Side-chain swaps in an antibody Fv against an actinomycete carrier domain-containing protein

A lone cysteine marked the site on the target, a carrier domain-containing protein from Actinomycetes. It lay on a helical surface bordered by aspartates and an arginine-bearing N-terminal loop. All structures and binding outcomes described here were computed, not measured.

Target sequence: MTSGTESRTDDVQGVVLDFLRARTGAEWDAERDLFAEGGLSSLFAMELVVHLEQCFDVEIAGPDLRLDNFRTVRAMTALVDRLRAGGAGG

Starting Fv: VH: EVKLVESGGGLVQPGGSLRLSCATSGFTFEWLEMAWVRQPPGKALEWLAFISTEARGETTDYSASVKGRFTISRDNSQSILYLQMNTLRAEDSATYYCARLLSGLYPLRYWGQGTLVTVSA VL: QVLMTQTPLSLPVSLGDQASISCRSSQSLVDSNGNTFLEWYLQKPGQSPKLLIYKASIRHSGVPDRFSGSGSGTDFTLKISRVEAEDLGVYYCFQSLYVPSTFGGGTKLEIK

Predicted complex (target, then binder):
């Protein structure tokens, strides 16, 4: 028997995908390259950094500010997972 | 600096209504999920309500103690979270906190200082 | 709804002591991906609660390493290896897996 009416799950990828759909009006998947020829602007890349930092309470600086980390939703998910696991004691 | 400031508390008669506001700053409000939590004097914290982001449909959930009487809502243009409290009872007397979640239904990361609601005849 | 039972209700300590607080849930707090949705909060006198630990064992940024969380399934423990004056207050466990989300009853850490 379940107690409670609804359960939750960790969904970093889903949060990022929902953001992309809301901001671009386009459909995305985990593998689509955001910055391929004719892709999203560098200003939007800055917005992605801020969005990840605010939503997941991570700091993205120095070596982590690399285009490869933001090229796909899969890459951004992996970045967030790594930063949360490697944060200073928490 | 992330700030959450609750207001709108006060003394109200049983059966009355109040609307609490939570003014927010220091973050992009529409990107983050929000909640209300209360604490009756000398008692434990009680989670009350949740609202998701616009991107996720602004869906809501409530504790059984307030469902049907309280309504959580958000004004993304003004960066304000609301709690409409109707049909107030003595047991609703508490300090009410707004809180910002980390996304994905993660913990209650940031909390306001609270606003006191007292329901008495 | 998921019942969260904390023990003890009150925990008197001397500064420098180790402290251990127990939380038991009526349901497993592990989701289908193996993540545990158990959190610990500290509410110092006159203040709002602050996040200490999430996912049972991950310290939130800025939380001293003398705090550690452990446990799985339904049984969880918060330990403080050397209690300091700023650690005094009421500790709450919280489950965020099921709706409604629920707090434990609290454990007051206080000086003997």
């Amino acid at each position: 028997m379940t107690s409670g009416t609804e359960s939750r799950t960790d969904d970093v990828q889903g949060v990022v995908l929902d953001f992309l759909r809301a901001r671009t009006g386009a459909e995305w998947d985990a593998e689509r390259d955001l910055f391929a020829e004719g892709g999203l602007s560098s200003l939007f890349a800055m917005e992605l950094v801020v969005h990840l930092e605010q939503c997941f309470d991570v700091e993205i600086a120095g070596p982590d500010l690399r285009l490869d980390n933001f090229r796909t939703v899969r890459a951004m998910t992996a970045l967030v997972d790594r930063l949360r696991a490697g944060g200073a004691g928490g | 600096e992330v700030k959450l400031v609750e207001s709108g508390g006060g003394l109200v008669q049983p059966g009355g209504s109040l609307r609490l506001s939570c003014a927010t700053s220091g973050f992009t409000f529409e990107w983050l999920e929000m909640a209300w939590v209360r604490q009756p004097p000398g008692k434990a914290l009680e989670w009350l309500a949740f609202i998701s982001t616009e991107a996720r449909g602004e869906t809501t959930d409530y504790s059984a103690s307030v469902k049907g009487r309280f309504t959580i809502s958000r004004d993304n243009s003004q960066s304000i979270l609301y709690l409409q409290m109707n049909t107030l009872r003595a047991e609703d007397s508490a300090t009410y906190y707004c809180a910002r979640l980390l996304s994905g239904l993660y913990p209650l990361r940031y909390w306001g200082q609270g606003t006191l609601v007292t329901v008495s005849a | 709804q998921v019942l969260m039972t904390q023990t003890p209700l009150s925990l008197p300590v001397s500064l420098g002591d180790q402290a251990s607080i127990s939380c038991r849930s009526s349901q497993s707090l592990v989701d289908s991906n193996g993540n545990t949705f158990l959190e610990w909060y500290l509410q110092k006198p006159g203040q709002s609660p602050k996040l200490l630990i999430y996912k049972a064992s991950i310290r939130h940024s800025g939380v001293p390493d003398r705090f550690s969380g452990s446990g799985s399934g339904t049984d969880f423990t918060l330990k403080i290896s050397r209690v300091e004056a700023e650690d005094l207050g009421v500790y709450y466990c919280f489950q965020s897996l099921y709706v409604p989300s629920t707090f434990g009853g609290g454990t007051k850490l206080e000086i003997k």

Residues were numbered sequentially along each chain, without an antibody numbering scheme. Each variant was compared with the parent sequence, the best design up to that point.

(1) Light-chain p.Ser101Arg in CDR-L3 was predicted to weaken binding greatly. The serine had hydrogen-bonded to target Arg8, and the variant could not be placed reliably. Crowding and repulsion between the two arginines were plausible causes.

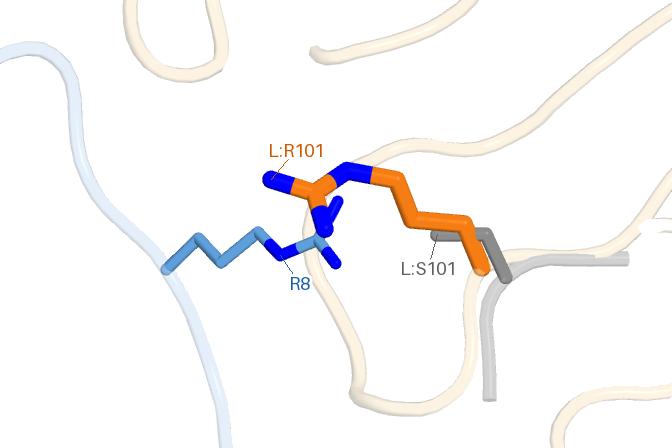
Light-chain p.Ser101Arg laid onto the parent pose near target Arg8, with the old side chain gray, the new orange and the target blue. These views use one predicted model apiece and draw its polar contacts as dashes; the discussion ignores those that don't recur across predictions.

(2) For light-chain p.Leu97Phe with p.Tyr98His, predicted affinity declined sharply. In CDR-L3, the leucine had packed against target Arg8 and bonded to its backbone, while the tyrosine met target Ser7. No dependable complex emerged, and neither swap could be singled out.

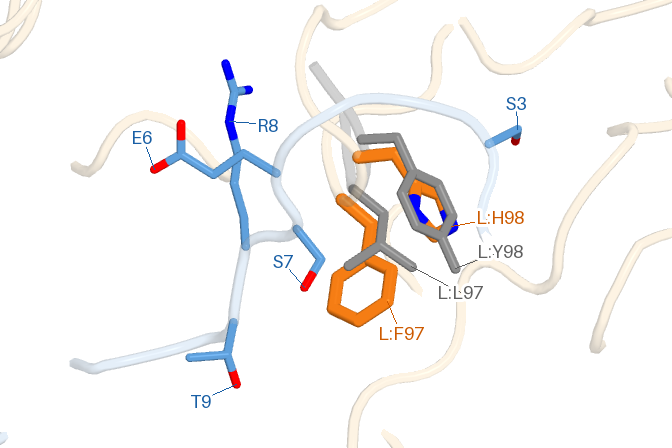
Light-chain p.Leu97Phe and p.Tyr98His laid onto the parent pose near target Glu6 to Thr9.

(3) Under heavy-chain p.Trp31Phe, p.Leu32Met and p.Ser103Gln, modelled binding was better. In CDR-H1, the phenylalanine kept target Phe19 and His51 but traded Glu47, Val50 and Gln54 for Ala22 and Arg23, and the methionine stayed on target Gln54 and Cys55. The CDR-H3 glutamine left target Phe56 but retained Val15 and the backbone bond to Cys55. Heavy-chain Gly104 gained a backbone bond to target Asp11. Together the swaps perhaps fitted the helices more snugly, and all three entered the parent sequence.

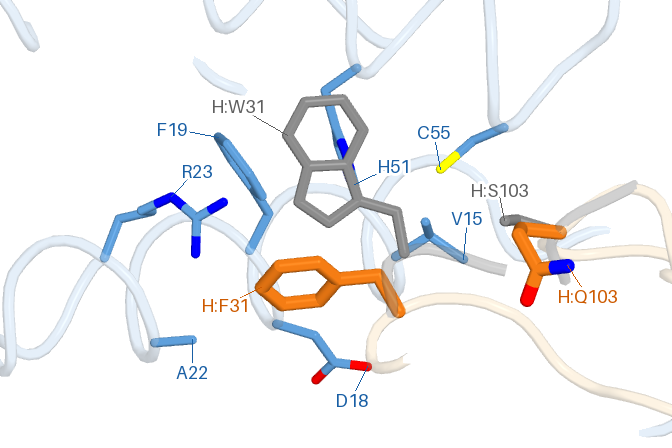
Heavy-chain p.Trp31Phe and p.Ser103Gln with target Val15, Phe19, Ala22, His51 and Cys55.

(4) Heavy-chain p.Phe27Gln with p.Tyr106Asn was expected to render the binder far less potent. The CDR-H1 phenylalanine had only grazed target Gln54, whereas the CDR-H3 tyrosine lay against target Arg8. Replacing both rings with polar groups may have cost packing or loop support, but no trustworthy pose remained to inspect.

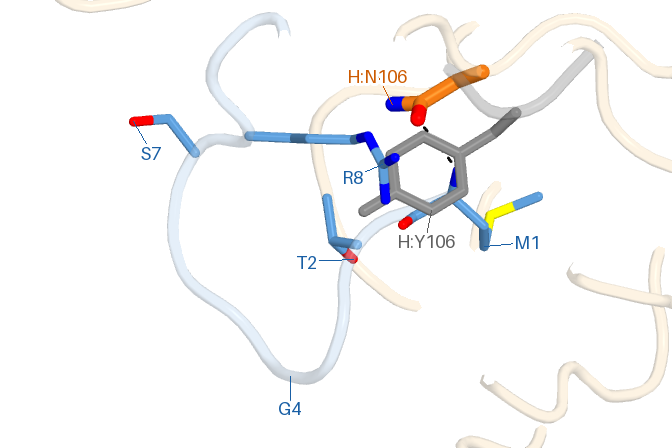
Heavy-chain p.Tyr106Asn with target Ser7 and Arg8.

(5) With heavy-chain p.Met32Phe and p.Gln103Glu, the computed interface was much worse. Both original residues had touched target Cys55, and the variant's placement was uncertain. A rigid ring may have fitted poorly there, or an added acid may have clashed with the acidic surroundings.

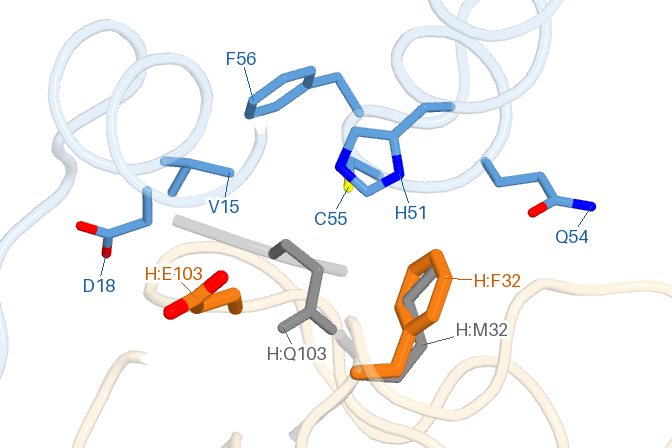
Heavy-chain p.Met32Phe and p.Gln103Glu with target Val15, Asp18, Gln54 and Cys55.

(6) The prediction for heavy-chain p.Ala55His and p.Arg56Tyr with light-chain p.Asp31Gln was a large loss. In CDR-H2, the alanine had rested on target Asp18 and the arginine had formed salt bridges with target Asp11 and Asp18. The light-chain aspartate had merely brushed the N-terminal loop. No credible pose resulted, possibly because tyrosine could not replace those charge pairs.

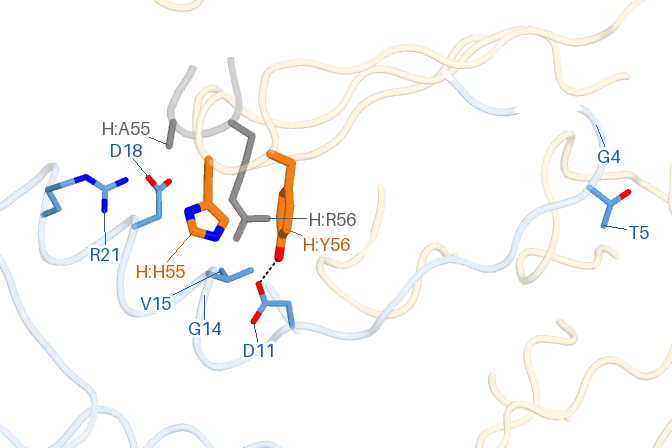
Heavy-chain p.Ala55His and p.Arg56Tyr with target Asp11, Val15 and Asp18.

(7) Heavy-chain p.Leu102Ala in CDR-H3 was predicted to weaken binding. Leucine had packed against target Phe56 and Asp57, whereas alanine scarcely reached Cys55 and Asp57. The bond from heavy-chain Gly104 to target Asp11 also disappeared, suggesting that leucine helped seat the loop.

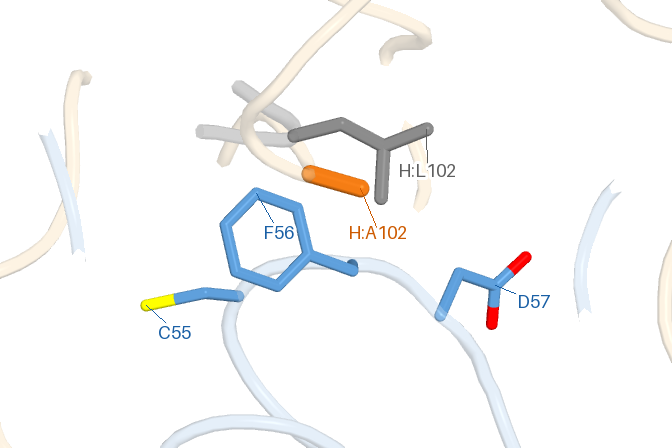
Heavy-chain p.Leu102Ala with target Cys55, Phe56 and Asp57.

(8) For heavy-chain p.Pro107Val, predicted affinity improved. Neither residue made lasting contact with the target, so release of proline's constraint on CDR-H3 was one possible explanation. Heavy-chain Arg56 gained packing on target Asp18 and light-chain Tyr98 on target Ser7, although the light chain lost some packing on target Arg8 and Asp10. The swap was carried forward.

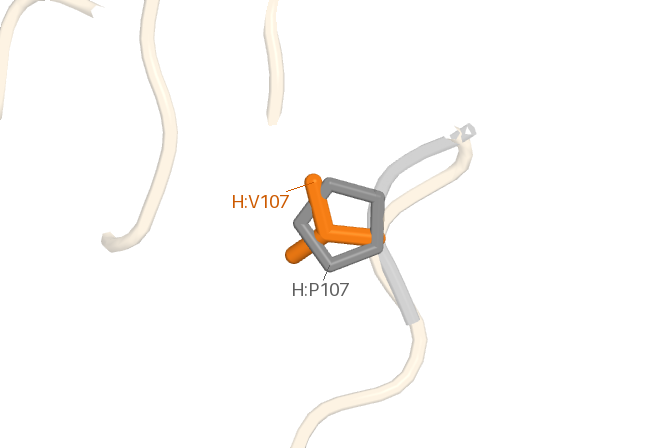
Heavy-chain p.Pro107Val, with no target residue near enough to draw.

(9) Under light-chain p.Phe37Ala, p.Ser96Arg and p.Leu97Trp, modelled binding was far worse. The CDR-L1 alanine lost the ring's contact with target Thr9. The arginine bonded to the backbone of target Arg8, while the tryptophan spread over target Glu6, Arg8 and Thr9 without leucine's backbone bond. The pose shifted, suggesting that the new contacts came at the expense of the original fit.

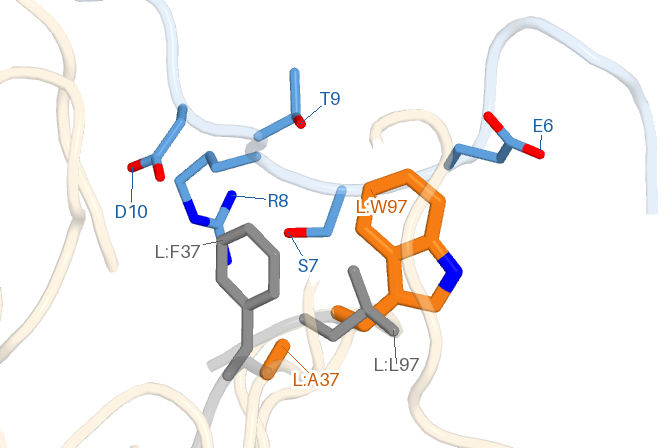
Light-chain p.Phe37Ala and p.Leu97Trp with target Glu6 to Asp10.

(10) Light-chain p.Gln27His with p.Ser96Trp was expected to make the binder less potent. The CDR-L1 position had no steady contact before or after. The tryptophan packed against and hydrogen-bonded to target Arg8, which serine had hardly touched. However, light-chain Leu97 and Tyr98 both left target Ser7, so the added bulk may have displaced CDR-L3.

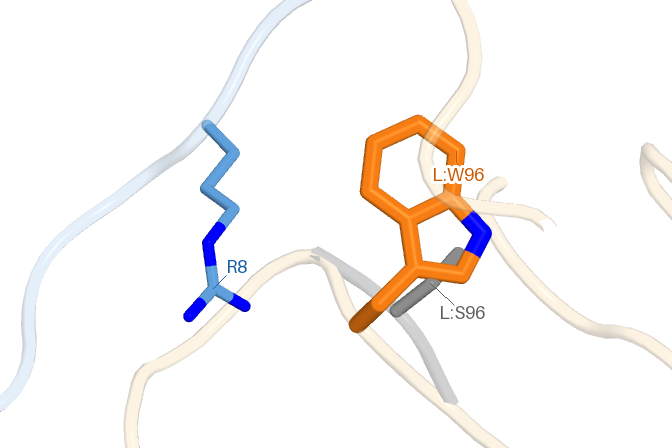
Light-chain p.Ser96Trp with target Arg8.

(11) With heavy-chain p.Glu33Ser and light-chain p.Leu97Phe, the computed interface was better. The phenylalanine preserved contact with target Ser7 and the backbone bond to Arg8, and added packing on that arginine. Heavy-chain position 33 engaged the target in neither form, though removing an acid may have suited this acidic site. Their contributions were not separated, and both joined the parent sequence.

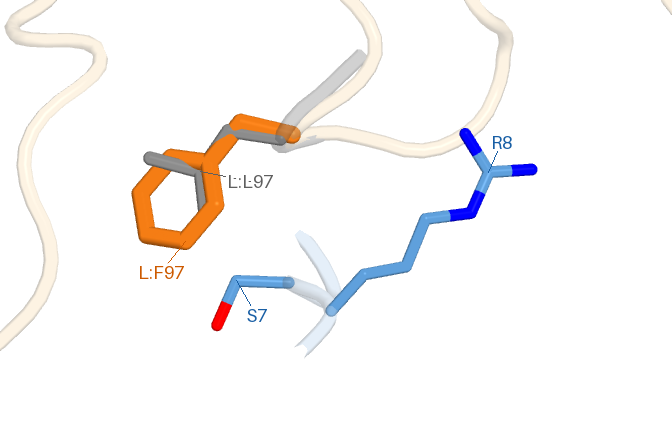
Light-chain p.Leu97Phe with target Ser7 and Arg8.

(12) The prediction for heavy-chain p.Leu102Phe with light-chain p.Ser96Tyr was a large loss. The leucine had sat against target Phe56 and Asp57, and the serine's backbone had bonded to target Arg8. The complex could no longer be modelled with confidence, perhaps because one or both rings lacked room.

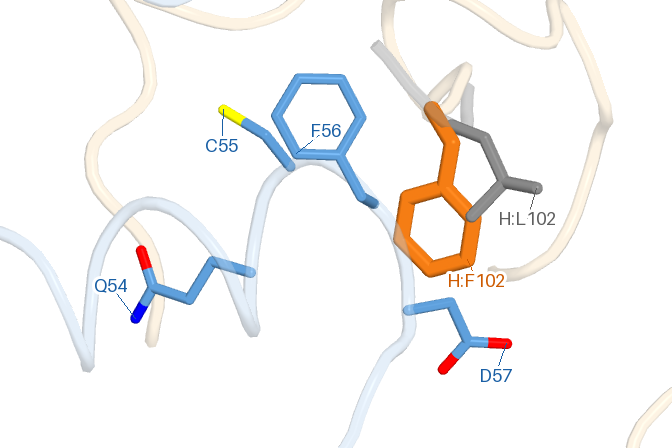
Heavy-chain p.Leu102Phe with target Gln54 to Asp57.

(13) Heavy-chain p.Ser52Asn in CDR-H2 was predicted to leave binding about the same. Neither small polar residue touched the target consistently, and the parent sequence was kept.

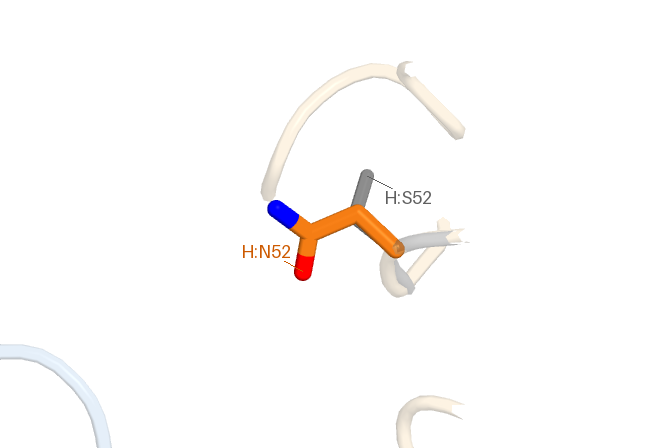
Heavy-chain p.Ser52Asn, with no target residue near enough to draw.

(14) For heavy-chain p.Gln103Asn with light-chain p.Val99Glu, predicted affinity declined steeply. The asparagine kept glutamine's contacts and added a backbone hydrogen bond to target Arg84. The glutamate exchanged valine's backbone bond to target Glu6 for a salt bridge with Arg8. Meanwhile, light-chain Ser96 lost its bond to that arginine and light-chain Phe97 its packing, so the new charge pair may have drawn it out of place.

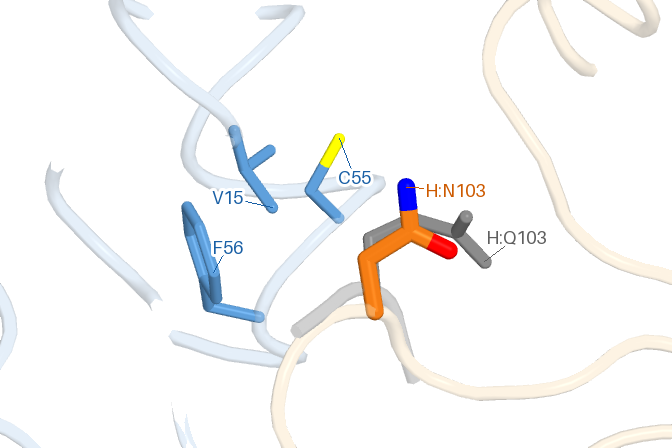
Heavy-chain p.Gln103Asn with target Val15, Cys55 and Phe56.

(15) Under light-chain p.Ser57Tyr in CDR-L2, modelled binding was essentially unaffected. A backbone bond to target Gly89 gave way to glancing contact with Gly87 and Ala88, and light-chain Phe37 gained packing on target Asp10. The target's glycine-rich tail was perhaps flexible enough to adapt. The swap was not retained.

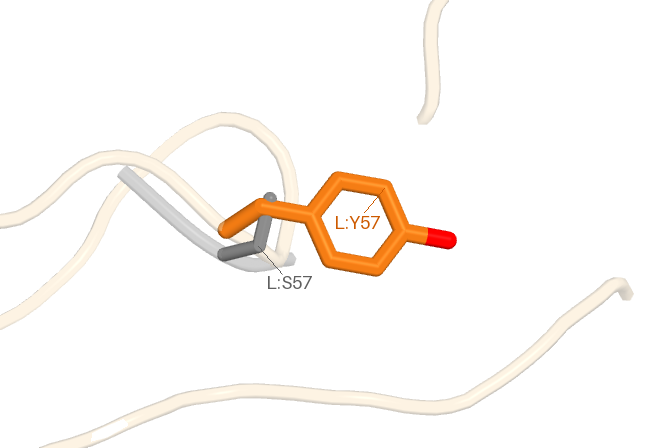
Light-chain p.Ser57Tyr, with no target residue near enough to draw.

(16) Heavy-chain p.Phe31Trp, p.Arg56Ser and p.Gly104Arg were expected to render the binder far less potent. The phenylalanine had met target Phe19, Ala22 and His51, the original arginine had paired with target Asp11 and Asp18, and the glycine had bonded to the Asp11 backbone. No reliable arrangement was found. Lost salt bridges or crowding at the glycine position could each have contributed.

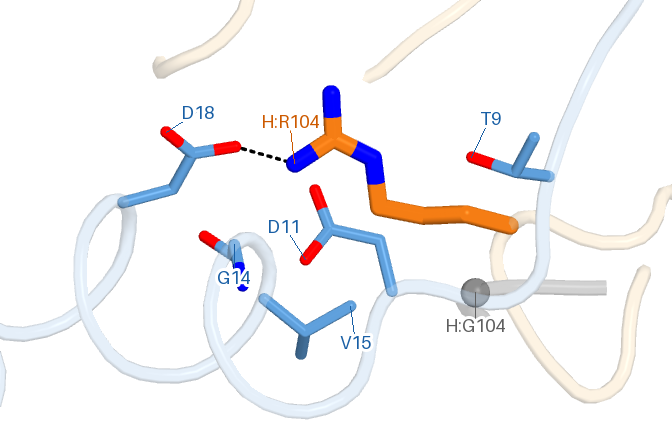
Heavy-chain p.Gly104Arg with target Asp11, Gly14, Val15 and Asp18.

(17) With heavy-chain p.Phe31Trp and p.Gln103Ser and light-chain p.Phe97Leu, the computed interface was worse. These restored starting residues kept the parent's contacts, with tryptophan adding target Asp18 and serine adding target Phe56. The contacts therefore did not explain the decline.

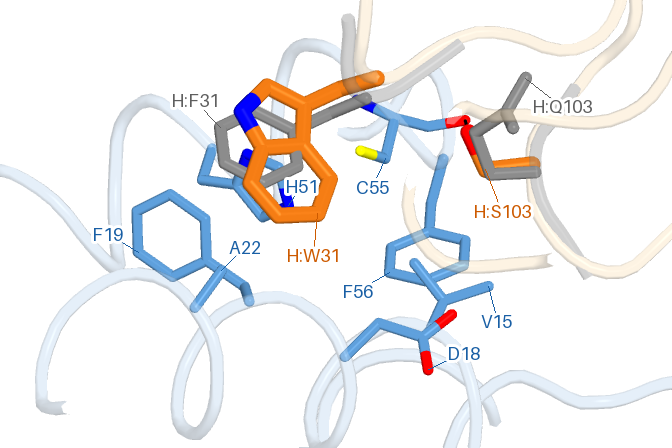
Heavy-chain p.Phe31Trp and p.Gln103Ser with target Asp18, Phe19, His51, Cys55 and Phe56.

The best design was variant 11, which was predicted to bind far better than the starting Fv and had a confidently modelled interface. It carried heavy-chain p.Trp31Phe, p.Leu32Met, p.Glu33Ser, p.Ser103Gln and p.Pro107Val, and light-chain p.Leu97Phe.

Final Fv: VH: EVKLVESGGGLVQPGGSLRLSCATSGFTFEFMSMAWVRQPPGKALEWLAFISTEARGETTDYSASVKGRFTISRDNSQSILYLQMNTLRAEDSATYYCARLLQGLYVLRYWGQGTLVTVSA VL: QVLMTQTPLSLPVSLGDQASISCRSSQSLVDSNGNTFLEWYLQKPGQSPKLLIYKASIRHSGVPDRFSGSGSGTDFTLKISRVEAEDLGVYYCFQSFYVPSTFGGGTKLEIK

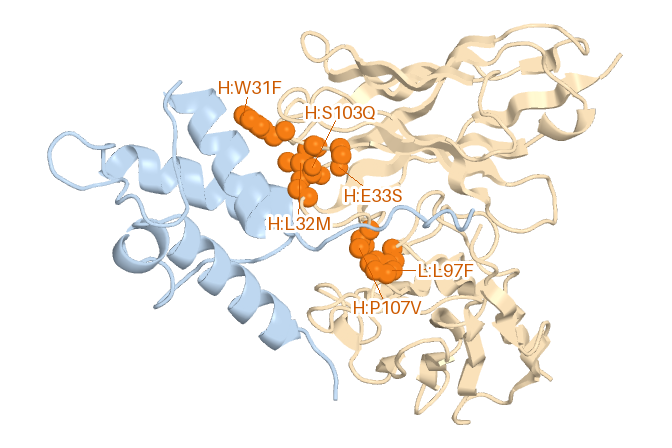
The final complex, with the target pale blue, the binder pale orange and side chains differing from the start as orange spheres.

On the target's helices, the predictions favored heavy-chain Phe31 against target Phe19 and His51, and flexible, uncharged heavy-chain Met32 and Gln103 around target Cys55. At target Phe56, heavy-chain Leu102 was preferred to alanine. The favored design met the target's aspartates with positive charges: heavy-chain Arg56 for Asp11 and Asp18, heavy-chain Arg109 for Asp57, and light-chain Lys55 for Asp10. Around target Arg8, it combined aromatic heavy-chain Tyr106 and light-chain Phe97 with small light-chain Ser96 and Ser101, and kept the backbone bonds of CDR-L3. Away from direct contact, valine was preferred to proline at heavy-chain position 107.

The predictions disfavored arginine at light-chain position 101. They also disfavored variants that enlarged light-chain Ser96 or heavy-chain Gly104, removed heavy-chain Arg56, or introduced an acid at the interface, although these changes were only tested alongside others.